Biochemist: The target is bacterial gluconokinase: MDKNDHIFFVMGVSGSGKTTIGKLLAEKLGISFFDGDGYHPEANVEKMAHGHPLNDDDRKGWLERLNELAKEHSDKGAVIACSALKSKYRKLLRKGLDRIQFVYLEGSFELISKRLADRKGHFMPPELLRSQFEALEIPVHAVSVSIAATPPEIVADIMKQLNQNHRG

The starting minibinder is: SKSFTERFLERAARLRGRLSSEGYRRFKAESWEEAKAVPREEREAFEQLFMFNLDGIVERYRRRLQ

In silico complex, binder last:
């Protein structure tokens, strides 16, 4: 697969390994990595800080910013970590991009809960993880990999599938 | 007055660089339990921090304090 001008969105629920796998994938491909959660508009941060939850319009603005980030890097390629749990979010992320690939990090609630419980210094409330699984709409056109493996094995699986899909 | 979420972010921003990883995890866990007593709308905003990359948001607040 010719990867140096593709945009990859690494997606999944919290605790699926988006940042870890995204960084390793970007390193393997020789392209930049961006954590999508770092790109919330300042207004969104202030709204949450003042005790008001974000609504659909607030989320749309964030997803559009990530789409702009992806377009800025379409010449060289990039890996962007973003949960992207719903199809409508993924449509916004890919709008106007020709060379994009979603990579879905698949794991059961039980597997991810266990890994989060074993993570040093990490805290994710179980009820929030459950709500993310309830919101998740499994992507149809993604490279899907199981996270029941080590990070290097997961990245190798991603690369193997990317090479196979490139020829198909 | 400041919301529960705003007070949490200010404390988190001051503590993140001073606590061990486990100490900071416990601070977040304790704050999560405290949030259960907060009115629903404010609690939902606080919960969204954990959904969207809490540590990144805390870092943006930390920069504002400098």
């Amino acid at each position: 697969m010719d990867k140096n001008d593709h945009i990859f969105f690494v997606m999944g629920v919290s605790g699926s390994g988006k940042t870890t796998i995204g960084k390793l994938l970007a390193e393997k491909l020789g392209i930049s990595f961006f954590d999508g959660d770092g790109y919330h508009p300042e207004a969104n941060v202030e709204k949450m800080a003042h005790g008001h939850p974000l609504n659909d319009d607030d989320r749309k603005g964030w997803l559009e910013r990530l789409n702009e980030l992806a377009k800025e890097h379409s010449d060289k390629g990039a890996v962007i970590a973003c949960s992207a749990l719903k199809s409508k979010y993924r449509k916004l992320l890919r709008k106007g991009l020709d060379r994009i690939q979603f990579v879905y990090l698949e794991g059961s609630f039980e597997l991810i809960s266990k890994r989060l419980a074993d993570r040093k210094g990490h805290f994710m409330p179980p009820e929030l993880l459950r709500s993310q699984f309830e919101a998740l709409e499994i992507p149809v056109h993604a490279v899907s990999v199981s996270i029941a493996a080590t990070p290097p094995e997961i990245v190798a699986d991603i690369m193997k599938q990317l090479n196979q899909n490139h020829r198909g | 007055s400041k919301s529960f979420t705003e007070r949490f972010l200010e404390r988190a921003a001051r503590l993140r660089g001073r606590l061990s990883s486990e100490g900071y995890r416990r601070f977040k866990a304790e704050s999560w339990e405290e949030a259960k007593a907060v009115p629903r709308e404010e609690r939902e905003a606080f919960e969204q921090l954990f959904m969207f990359n809490l540590d990144g948001i805390v870092e943006r607040y930390r920069r504002r304090l400098q």

Structural biologist: All structures and binding effects here are computed, not measured, and may be mistaken.

Biochemist: What do E22R and N53W do to the binder in the first trial?

Structural biologist: Predicted binding barely changes. Binder position 22 has no steady target contact either way. Trp53 keeps asparagine's contact with target Asp37 and reaches neighbouring Gly38, to no evident benefit. The starting design remains the current lead.

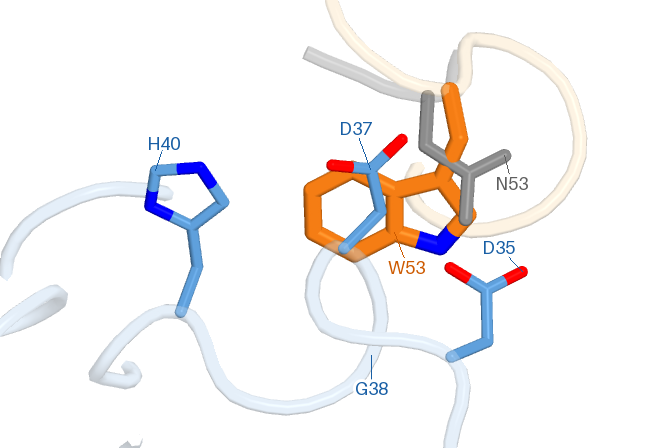
N53W is shown with the old side chain gray, the new one orange, and target Asp35, Asp37, Gly38 and His40 blue. In every panel, a dashed line is a polar contact in that particular model; only those that persist from model to model count as bonds in the text.

Biochemist: What about A29L with M51L?

Structural biologist: The modelled interaction stays about level, so neither is kept. Binder Leu29 rests on target Phe123 as alanine does, while Leu51 retains target Leu128 and adds Gln132.

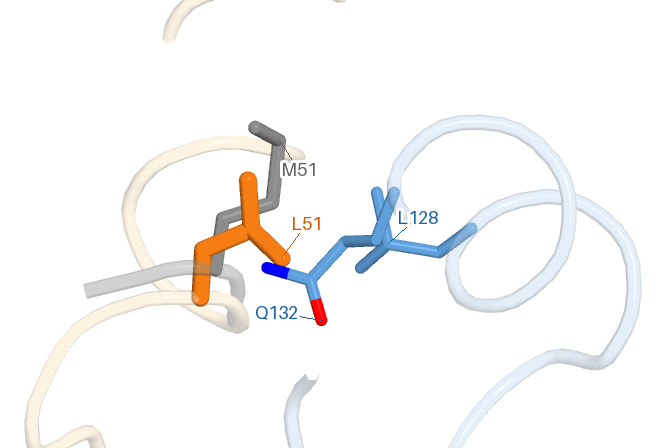
M51L appears beside target Leu128 and Gln132.

Biochemist: And E22Y with R64Y?

Structural biologist: This is a far poorer predicted binder. Tyrosine cannot reproduce the salt bridge from binder Arg64, in helix 4, to target Glu46. That is a plausible cause, since binder Glu22 has no steady contact to lose, but the variant cannot be placed reliably.

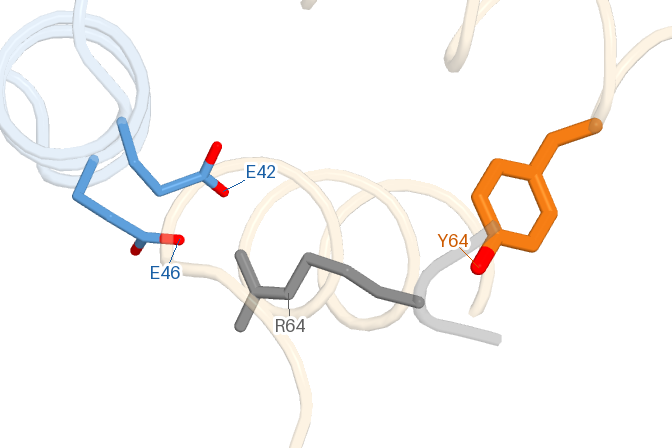
R64Y is overlaid on the earlier design's pose, near target Glu42 and Glu46.

Biochemist: How do E6Q and F52T fare?

Structural biologist: They leave predicted binding much the same and are dropped. Binder Gln6 preserves the backbone hydrogen bond to target Ala49. The smaller Thr52, in helix 3, still meets target His40 and Met48 but loses Leu54, suggesting the aromatic ring is dispensable.

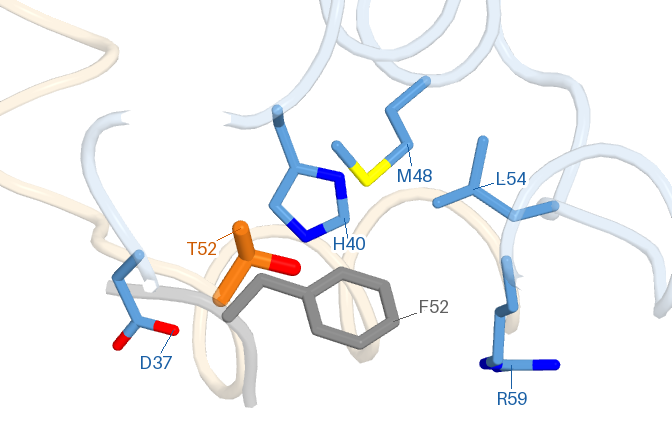
F52T is drawn with target Asp37, His40, Met48, Leu54 and Arg59.

Biochemist: What if E6Q comes with A45E and L49M?

Structural biologist: The modelled interaction gets weaker. Binder Ala45 nestles against target Met48, Gly51, His52 and Pro53, whereas glutamate keeps only Pro53, perhaps being too large and polar to fit. Binder Met49 still touches target Met48, but binder Ser3, Thr5 and Gln6 all lose their hold on target Ala49.

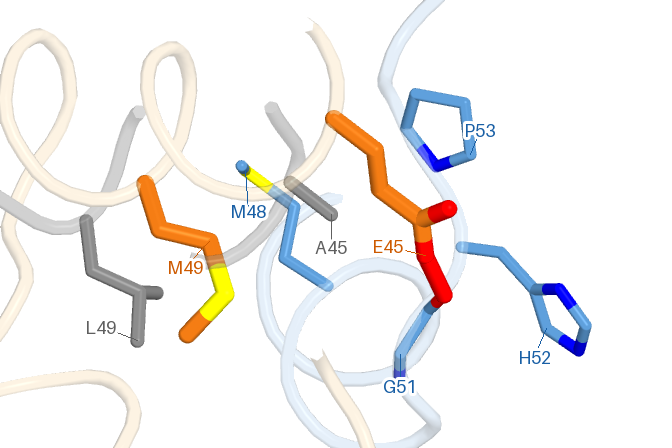
A45E and L49M appear with target Met48, Gly51, His52 and Pro53.

Biochemist: What happens with R25T and A29V in helix 2?

Structural biologist: Little changes in predicted binding, and the current lead stands. Binder Thr25 trades arginine's packing along target Gly121, His122 and Phe123 for a hydrogen bond to the Gly121 backbone. Binder Val29 stays against Phe123.

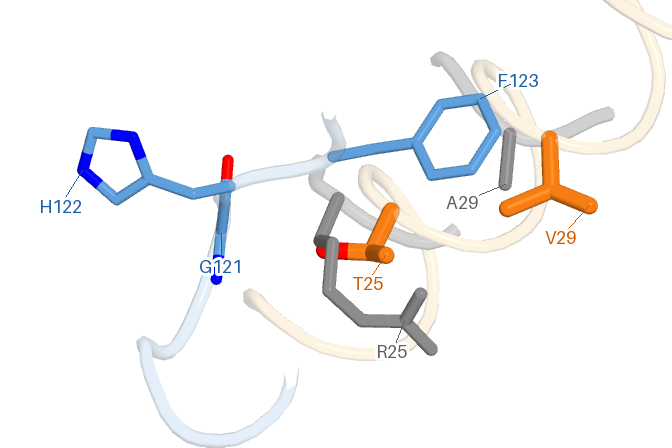
R25T and A29V are shown with target Gly121, His122 and Phe123.

Biochemist: And A29Q with F52L?

Structural biologist: The prediction is roughly a tie, so neither is adopted. Binder Gln29 also touches target Phe123, suggesting a tolerant position. Leu52 keeps target His40 and Met48 while exchanging Leu54 for Asp37.

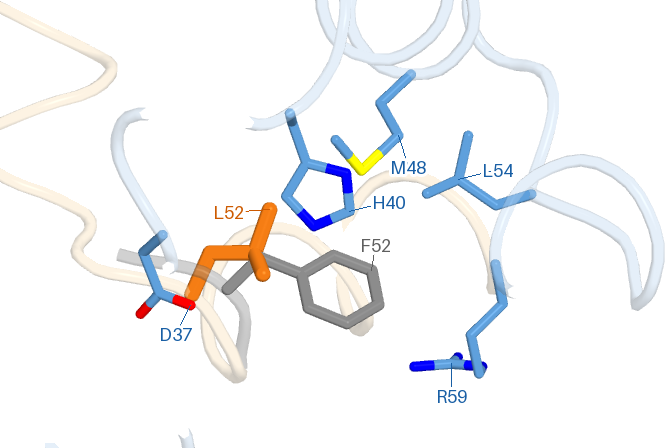
F52L appears among target Asp37, His40, Met48, Leu54 and Arg59.

Biochemist: What comes of K28L and F52N?

Structural biologist: They give a better predicted binder, which becomes the current lead. Binder Asn52 gives up target Met48 and Leu54 but forms a hydrogen bond to His40, which phenylalanine, threonine and leucine do not. Leu28 replaces lysine against target Phe123, offering the ring an uncharged, greasy partner. Either substitution could be responsible.

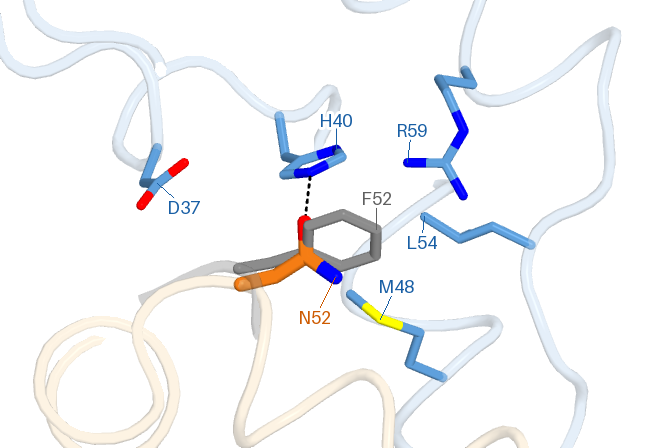
F52N is shown with target Asp37, His40, Met48, Leu54 and Arg59.

Biochemist: How about adding S21Q and E42Q?

Structural biologist: The modelled interaction is essentially unchanged, and both are left behind. Binder Gln21 extends serine's contact with target Lys120 to Gly121, while binder position 42 only grazes target Gly51 either way.

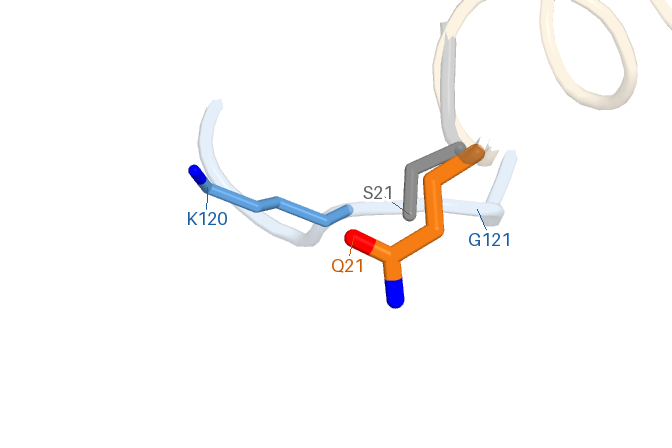
S21Q appears beside target Lys120 and Gly121.

Biochemist: What about L9R, E44R and Q48R?

Structural biologist: Together they are expected to hurt badly. In the current lead, binder Leu9 touches target Ala49, and binder Glu44 touches target Pro53. Binder Gln48 lies against target Met48, Pro53 and Leu54, hydrogen bonding to the Leu54 backbone. Long, charged arginines may disrupt this fit, but no dependable arrangement emerges to show how.

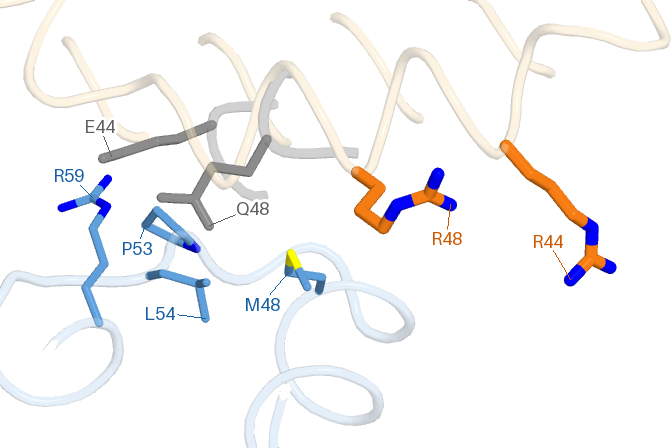
Q48R and E44R are drawn with target Met48, Pro53, Leu54 and Arg59.

Biochemist: And E44R alongside T5V and M51E?

Structural biologist: The modelled interaction gets stronger, and all three join the current lead. Binder Val5, in helix 1, keeps target Ala49 and adds Gly51, perhaps because a methyl suits this surface better than threonine's hydroxyl. Binder Arg44 and Glu51 retain target Pro53 and Leu128, respectively. Credit cannot be assigned, though Arg44 is evidently acceptable in this company.

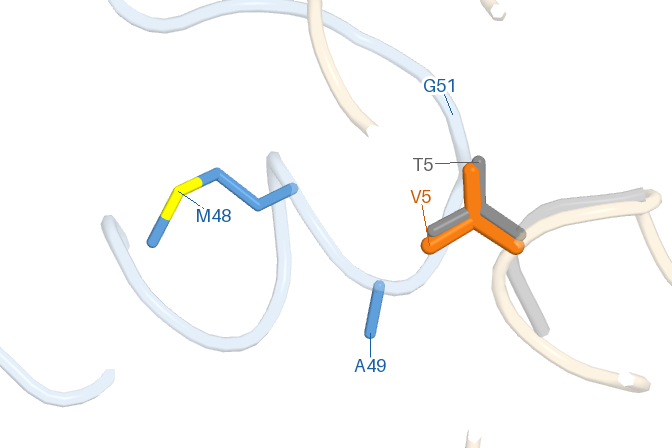
T5V is shown near target Met48, Ala49 and Gly51.

Biochemist: What do E42V and N53D do?

Structural biologist: They are expected to help, and both carry forward. The contacts do not explain why. Binder Val42 only brushes target Gly51, where glutamate sits more snugly, and Asp53 stays against target Asp37 despite their like charges.

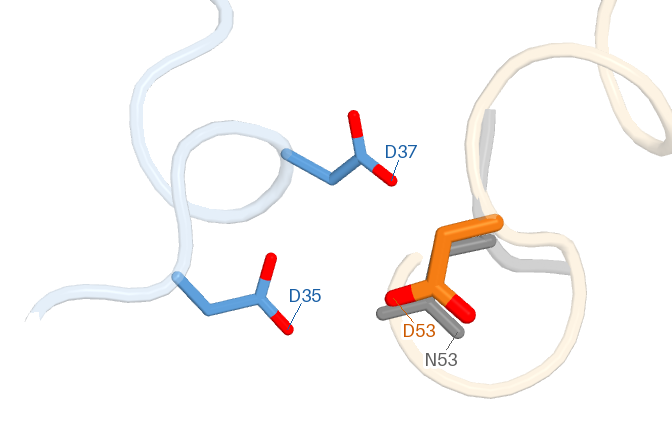
N53D appears beside target Asp35 and Asp37.

Biochemist: How does V5M with F50S turn out?

Structural biologist: The modelled interaction becomes much weaker. Binder Phe50 lies on a hydrophobic patch of target Phe123, Pro125 and Leu128, while serine makes no lasting contact, and binder Leu28 loses Phe123 too. That probably matters more than Met5 exchanging target Met48 for Gly51, although binder Ser3 also lets go.

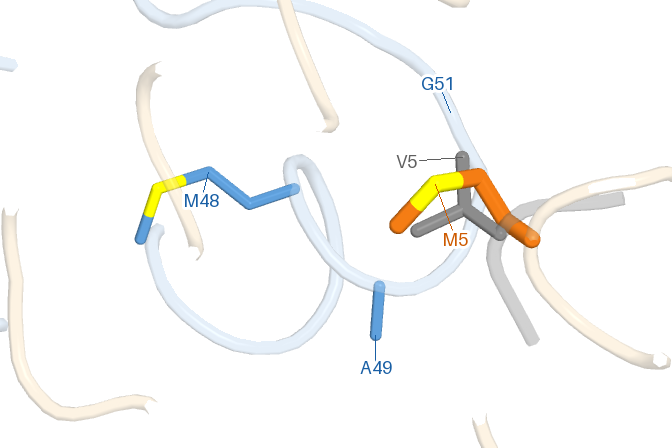
V5M is drawn with target Met48, Ala49 and Gly51.

Biochemist: What about S3Q, S21E and W32V?

Structural biologist: The result is a much poorer predicted binder, docked differently. Binder Trp32 spans target Phe123, Pro125, Glu127 and Leu128 and hydrogen bonds to Glu127, whereas Val32 ends up at target Met48 and Ala49. Binder position 3 loses target Ala49 and His50, and position 21 loses target Lys120. Removing the broad indole ring may cost the binder an anchor.

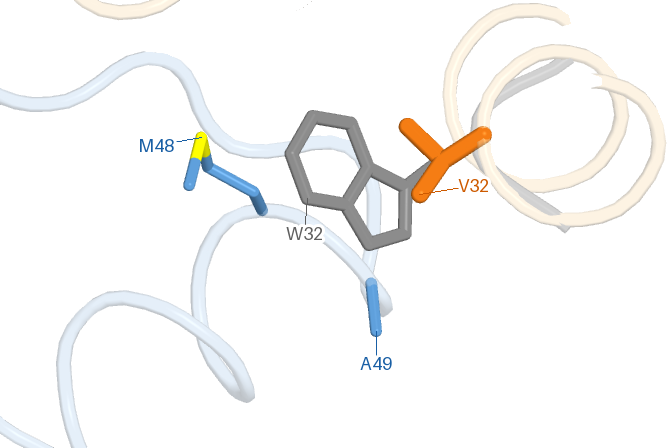
W32V is shown near target Met48 and Ala49, with the old binder overlaid on the new pose.

Biochemist: And Q48E with I57V?

Structural biologist: This pair is expected to hurt greatly. Binder Glu48 keeps glutamine's contacts and even adds a salt bridge to target Arg59, while Val57 meets target Ala49 instead of skimming Val45 and Met48. However, binder Arg44 now sits near the like-charged Arg59, and binder Asp53 loses target Asp37. These shifts may contribute, but the contacts do not clearly explain so large a drop.

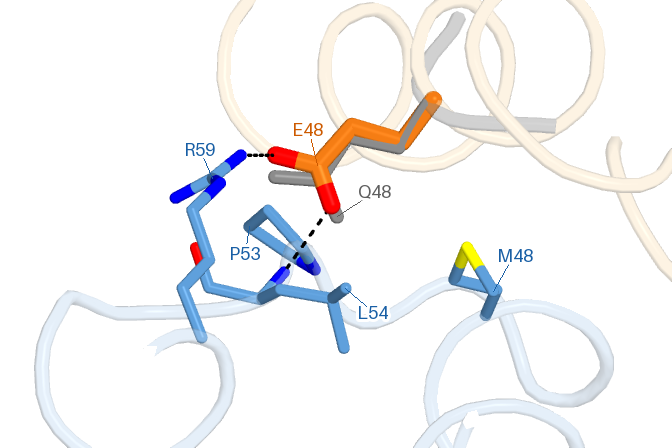
Q48E appears with target Met48, Pro53, Leu54 and Arg59.

Biochemist: What happens with S21A and R64A?

Structural biologist: The modelled interaction gets far weaker, and the binder shifts. Its Ala21 loses target Lys120, and Ala64 loses the salt bridges to target Glu42 and Glu46. Both trials replacing Arg64 fare badly, suggesting its charge matters, though neither isolates it.

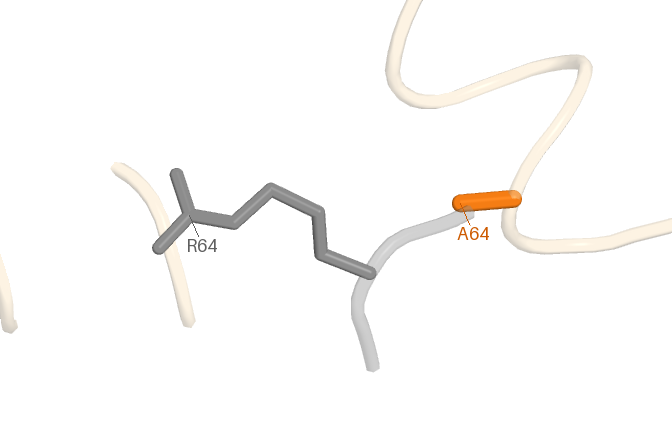
R64A is shown with the old binder overlaid on the new pose.

Biochemist: Which design is best overall?

Structural biologist: The one carrying T5V, K28L, E42V, E44R, M51E, F52N and N53D, a far better predicted binder than the start, with a confidently modelled interface: SKSFVERFLERAARLRGRLSSEGYRRFLAESWEEAKAVPREVRRAFEQLFENDLDGIVERYRRRLQ

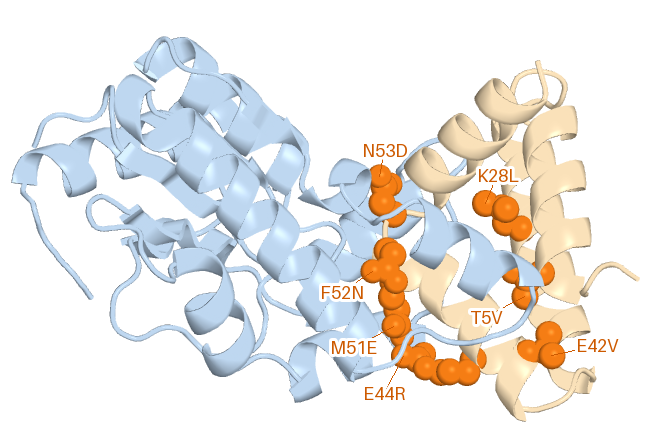
The final complex has the target pale blue and the binder pale orange, with side chains that differ from the start as orange spheres.

Biochemist: So what does this target want from a binder?

Structural biologist: The predictions favor large aromatics, binder Trp32 and Phe50, on target Phe123, Pro125 and Leu128, with binder Leu28 alongside. Against the target stretch from Met48 to Leu54, they favor the binder's small Ala45 and neutral, hydrogen-bonding Gln48, while its Ser3, Val5, Glu6 and Leu9 hold target Ala49. Polar partners complete the interface: binder Asn52 for target His40, and binder Arg60 and Arg64 for the acidic patch of target Glu42 and Glu46.

Because the substitutions come in groups, these individual preferences are inferences. Binder position 29 looks permissive, but the predictions argue against shrinking Trp32 or Phe50, putting charge at 45 or 48, or removing it at 64.